# Substitutions in a minibinder for a quercetin dioxygenase-like cupin

The target is a quercetin dioxygenase-like cupin family protein from Alphaproteobacteria.

Target sequence: MTERRRVDPIAAAAGLAEMEFRELASFNEGGVGVFWSEAGGPSPWEMHPACEEMLQVLEGEIEVEILPEDGGPGEKTVVSEGEFIVIPRRCWHRQRLLKRTKELYLTPGSSEHSMEEDPRG

Starting binder sequence: MKLILKIVADAKLDDEPYIFKVNVYENGELIYEAIDEDGNIYTKTEKGSINEKTAIYRFHDFIKDYAEERGKKVKDARLKVINLQ

All structures and effects on binding described here are computed predictions, not laboratory measurements.

## Round 1: N51E, H60Y, I63Y, L79A

The binder's loop residues N51 and L79 hydrogen-bond to target F21 and H113, respectively. Its helix residues H60 and I63 rest on target M115, and H60 also on P44. Under these substitutions, predicted affinity goes down sharply.

Both tyrosines keep their partners, but E51 loses the hydrogen bond and A79 retains only its backbone bond. These losses may explain the drop.

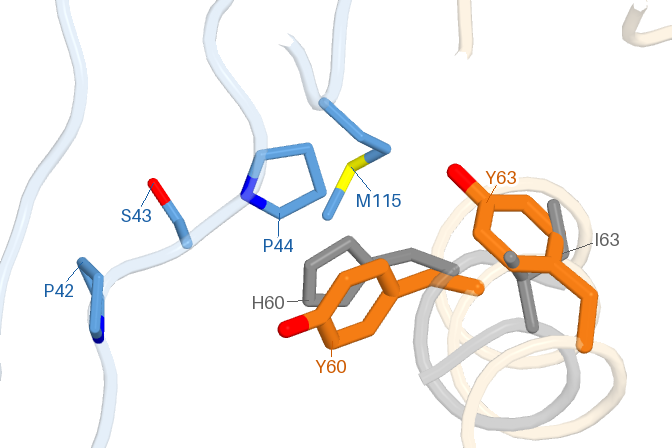
H60Y and I63Y near target P44 and M115, with old side chains gray, new ones orange and target residues blue. Each close-up shows one of several predicted models, with close polar atoms joined by dashes; the text follows the consensus of the predictions, so the two can differ.

## Round 2: I56V, R58F, K64L, R78H

On the binder helix, I56 contacts target H113, while R58 and K64 only graze the target. Loop residue R78 forms salt bridges with target E112 and E116, lies against W92 and hydrogen-bonds to the P119 backbone. Compared with the parent sequence, the variant's predicted binding is far worse.

V56 keeps its contact and L64 reaches target M115, but F58 and H78 have no stable partner. Histidine is probably too short and too weakly charged to replace R78.

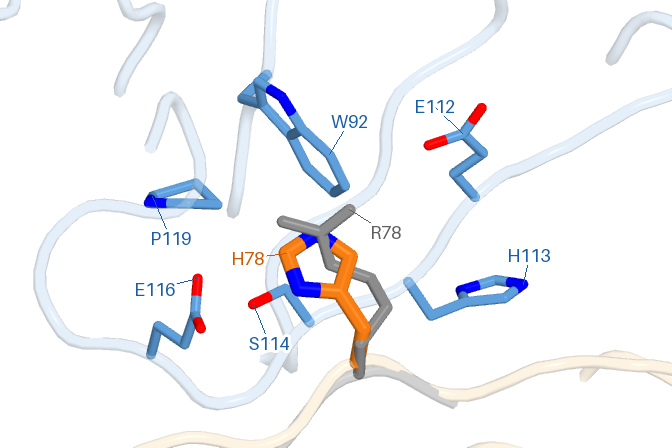
R78H near target W92, E112, E116 and P119.

## Round 3: I56A, Y57K, K75E, L79I

Binder helix residue Y57 sits among target M19, F21, S43 and P44. I56 and L79 contact target H113, and K75 brushes target E116. Given these substitutions, modelled binding drops steeply.

No reliable pose emerges, so contacts cannot explain the result, though lysine plausibly suits the largely nonpolar site poorly.

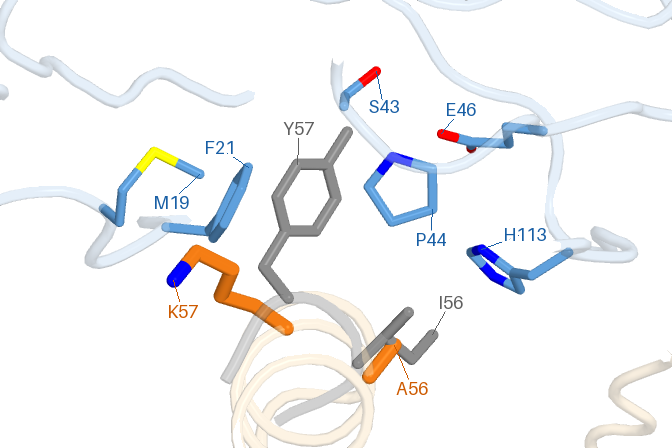
Y57K and I56A near target M19, F21, P44 and H113.

## Round 4: H60A, V74L, R78Y, L79H

Binder H60 and V74 lean on target M115, R78 bridges two target glutamates, and L79 pairs with the target H113 backbone. Under these substitutions, expected affinity goes far down.

A60 keeps its partners, but L74 and Y78 hardly reach the target, and binder positions 77 and 79 lose their backbone pairing. Disruption of this loop is the likely cause.

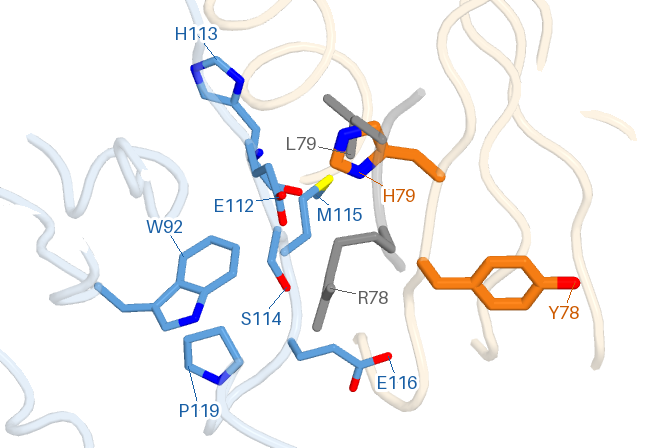
R78Y and L79H near target W92, E112, H113 and E116.

## Round 5: G48A, K64V

Binder loop residue G48 has no stable contact, and K64 skims target G41 and M115. Against the parent sequence, the variant's predicted binding is about equivalent, and it is not adopted.

Both positions remain peripheral. Gains elsewhere, including a hydrogen bond from binder S49 to target E20, may offset reduced packing by N51 and Y57.

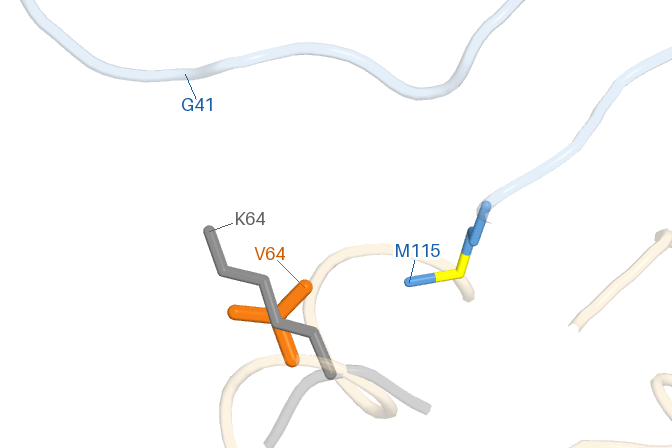
K64V near target G41 and M115.

## Round 6: A77R, R78N

Next to the salt-bridging R78, binder A77 nestles against target M115 and bonds through its backbone to S114 and M115. With both replaced, predicted binding drops heavily.

R77 still meets target M115, but N78 forms no salt bridges and L79 lets go of target H113. The loop apparently no longer fits along the target.

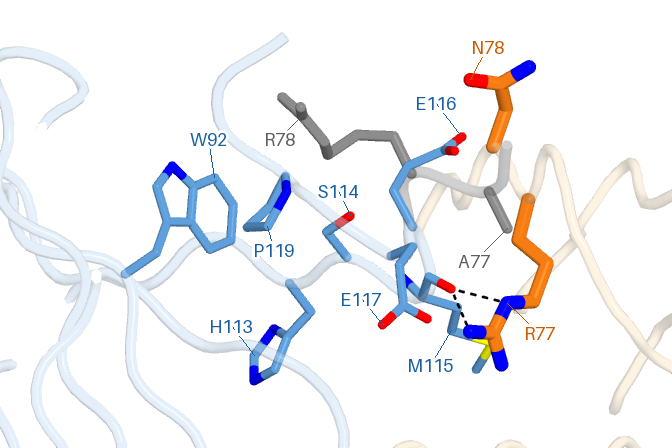
A77R and R78N near target W92, H113, M115 and E116.

## Round 7: Y57R, L79V

Binder Y57 covers the patch around target F21, and L79 holds target H113. Under these substitutions, computed affinity goes down sharply.

R57 reaches the same partners, but V79 detaches and R78 loses target W92 and E112. Either charge in a nonpolar site or a beta-branched residue in the loop could be responsible.

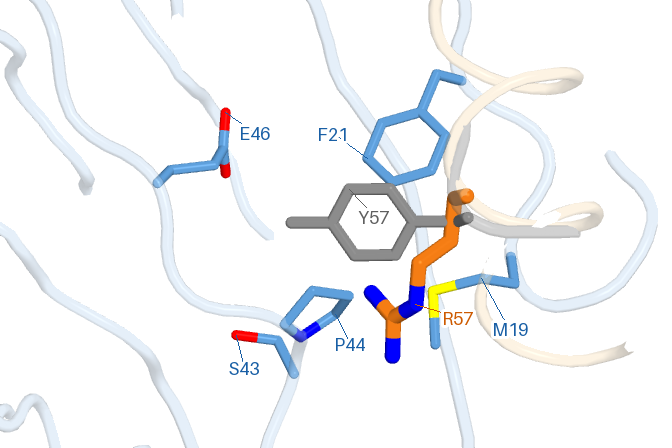
Y57R near target M19, F21, S43 and P44.

## Round 8: Y57F, K64Q, K75N, R78L

Binder Y57 lies against target F21 and its neighbors, R78 bridges the target glutamates, and both lysines make glancing contacts. The variant's predicted binding is far worse than the parent sequence's.

F57 keeps most of its packing, Q64 meets target M115, and N75 has no partner. L78 contacts only target S114, making the lost arginine network the likeliest cause.

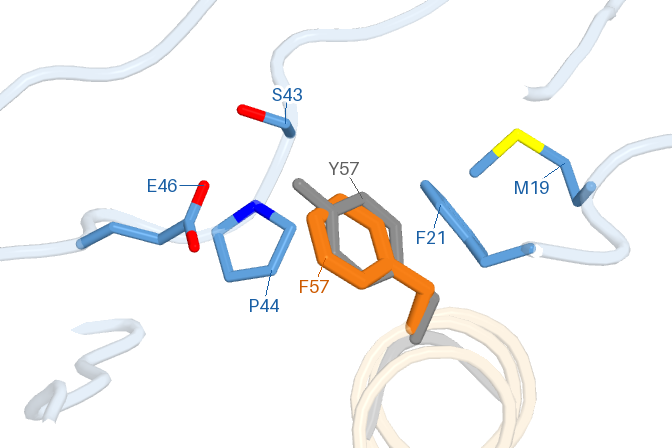
Y57F near target M19, F21, P44 and E46.

## Round 9: H60F, R78K

Binder H60 contacts target P44 and M115, while R78 engages target W92, E112, E116 and P119. Given this pair of substitutions, modelled binding drops.

F60 adds target H113, but K78 merely brushes H113 and E116. Positive charge alone seems insufficient, since lysine lacks arginine's flat group of several hydrogen-bond donors.

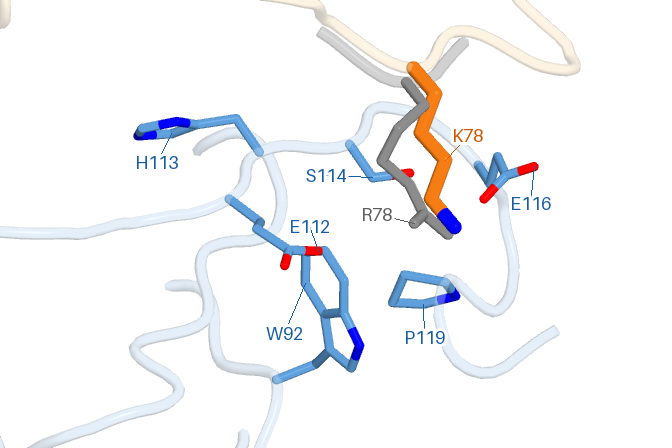
R78K near target W92, E112, H113 and E116.

## Round 10: I63M, A77R

Binder I63 and A77 both touch target M115, with A77 also bonding to its backbone. Under these substitutions, predicted affinity goes far down.

M63 keeps its contact, but R77 loses the backbone bonds and R78 loses target E116 and P119. As in round 6, a long side chain at 77 appears to displace the loop.

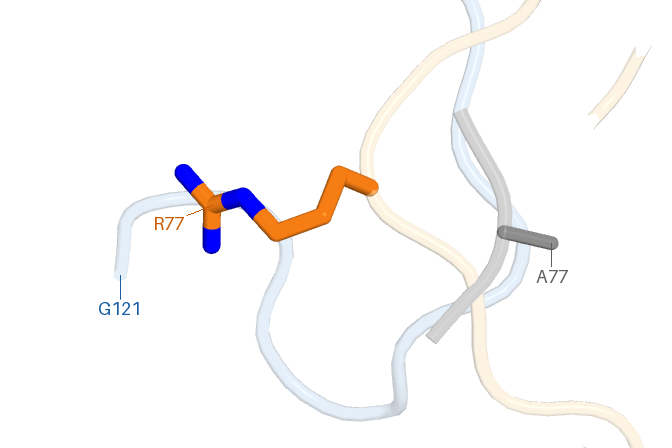
A77R near target G121, with the old binder laid onto the new pose.

## Round 11: S49T, T54S, D76E, R78N

Binder S49 grazes target E20, and T54 bonds to the target F21 backbone. D76 sits near the like-charged target E116, a partner of R78. Set against the parent sequence, the variant's expected binding is worse.

T49 gains packing, S54 keeps the bond and E76 hardly meets target E116. Losing the R78 network probably outweighs any benefit.

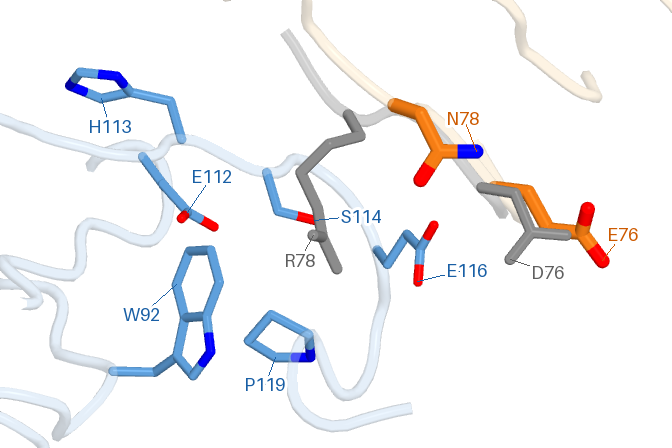
R78N and D76E near target W92, E112 and E116.

## Round 12: F20M, K47E, G48A, D76E

Binder strand residues F20 and K47 and loop residue G48 lack stable target contacts, while D76 lies near target E116. Given these substitutions, predicted binding rises, and the variant replaces the starting binder as the parent sequence.

E76 remains near the like charge. A48 now skims target E20, which gains hydrogen bonds from binder S49 and packing from T54. These may help, but G48A also appears in the neutral round 5, and no single substitution can take the credit.

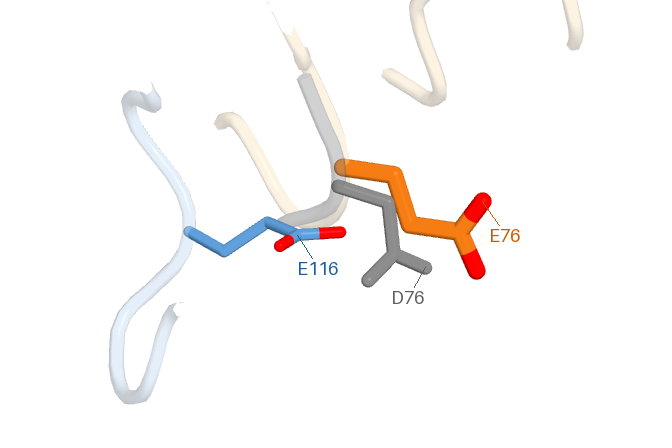
D76E near target E116.

## Round 13: Y32F, V81P

Neither binder Y32, on a strand, nor V81, in a loop, steadily touches the target. Under these substitutions, predicted affinity goes up, and both are carried into the parent sequence.

Neither new residue gains a contact, and A77 loses its bond to target S114, so contacts do not explain the improvement. Proline might stiffen the neighboring binding loop.

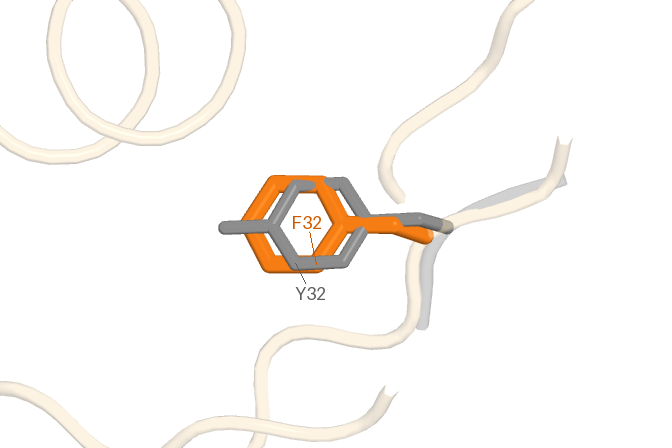
Y32F, with no target residue close enough to draw.

## Round 14: I56H, E76Y

Binder I56 rests on target H113, and E76 now only brushes target E116. Relative to the parent sequence, the variant's computed binding is far worse.

H56 keeps its partner, Y76 lies against target E116, and binder K53 gains a salt bridge to target E53. These contacts do not account for the loss, though burying a polar histidine may be costly.

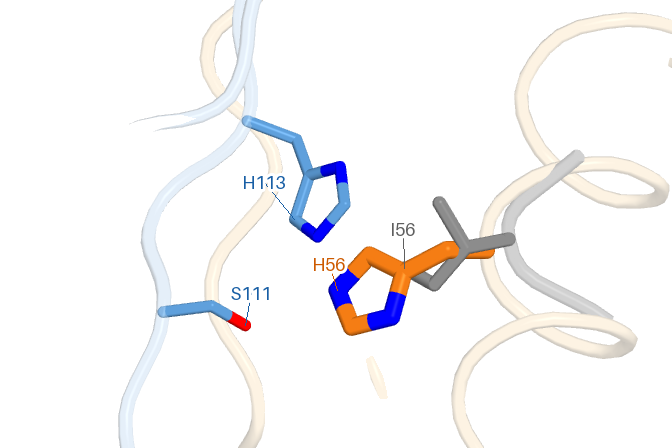
I56H near target S111 and H113.

## Round 15: I50V, K64A

Binder loop residue I50 has no stable target partner, and K64 grazes target M115. With both shortened, modelled binding drops.

Neither gains a contact, while binder S49, N51 and Y57 each lose some hold on the target. I50 may support its neighbors from behind.

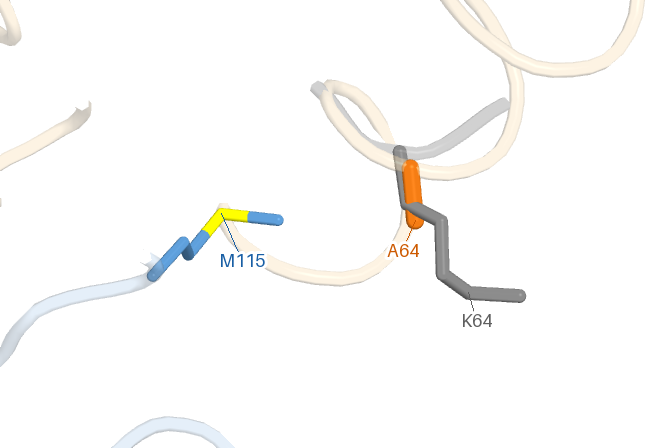
K64A near target M115.

## Round 16: K53L, V74A, E76Q, R78K

Binder helix residue K53 lies on target F21 and Y105 and pairs with E46. V74 contacts target M115, E76 skims target E116, and R78 bridges the target glutamates. Under these substitutions, expected affinity goes down steeply.

L53 preserves the packing and Q76 stays peripheral, but A74 and K78 scarcely touch the target. Losing the salt bridges at both 53 and 78 probably matters most.

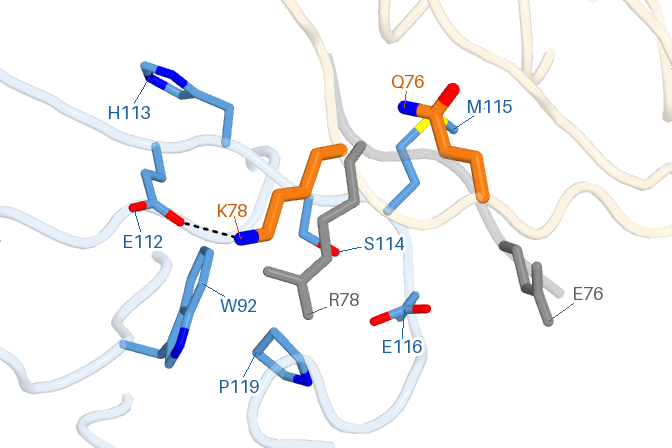
R78K and E76Q near target W92, E112, H113 and E116.

## Round 17: S49T, P81V

Binder S49 hydrogen-bonds to target E20, while P81 has no stable contact. The variant's predicted binding is worse than the parent sequence's.

T49 keeps the bonds and adds packing, and V81 has no partner, so contacts offer no explanation. Together with round 13, this suggests an indirect benefit from proline, although neither round isolates it.

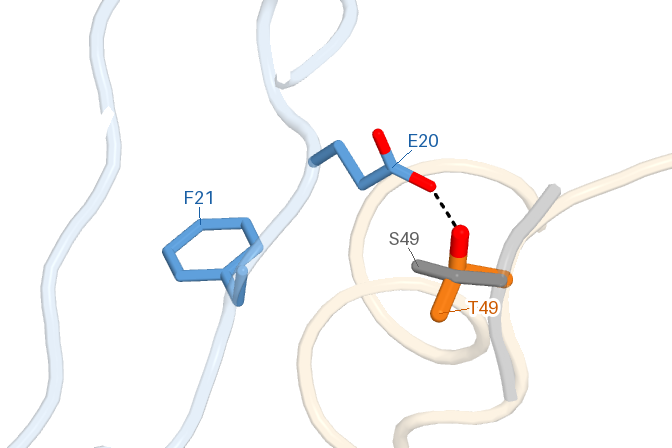
S49T near target E20 and F21.

## Round 18: A48V, Y57F

Binder A48 brushes target E20, and Y57 contacts target M19, F21, S43 and P44. Given these substitutions, predicted binding stays about level, and the parent sequence is kept.

V48 settles against target E20 and F57 retains the tyrosine's partners, suggesting that the ring matters more than its hydroxyl.

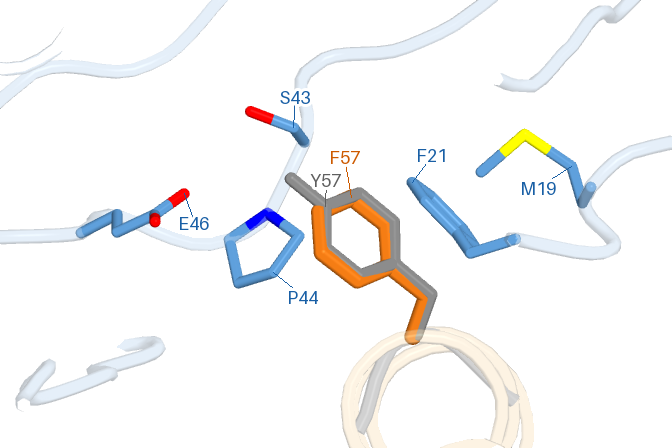
Y57F near target M19, F21, S43 and P44.

## The resulting design: F20M, Y32F, K47E, G48A, D76E, V81P

The best design comes from round 13 and includes the substitutions of round 12. Its predicted binding is far better than the starting binder's, and its interface is modelled with confidence.

Final binder sequence: MKLILKIVADAKLDDEPYIMKVNVYENGELIFEAIDEDGNIYTKTEEASINEKTAIYRFHDFIKDYAEERGKKVKEARLKPINLQ

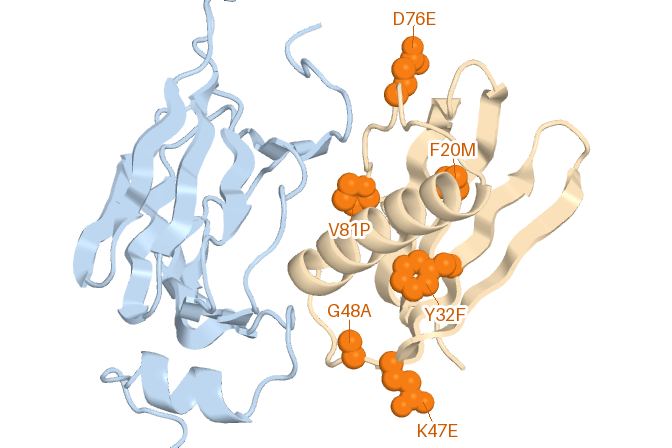
The final complex, with the target pale blue, the binder pale orange and side chains that differ from the start as orange spheres.

## What the target wants from a binder

The predictions favor a binder loop that pairs its backbone with target H113 and M115, using a small alanine at 77 and leucine at 79. Between them, arginine at 78 engages target W92, E112, E116 and P119. Every variant replacing one of these three fares worse, even with lysine at 78, although each also carries other substitutions.

On the binder helix, the models favor an aromatic ring at 57 for the patch around target F21, lysine at 53 for target E46, and isoleucine at 56 for target H113. Binder H60, I63 and V74 surround target M115, while the small polar S49, N51 and T54 hydrogen-bond to target E20 and F21.

The predictions argue against positive charge at 57, bulk at 77 and giving up salt bridges for packing. The predicted gains come from substitutions at the edge of the interface or away from it, with the central side chains left intact.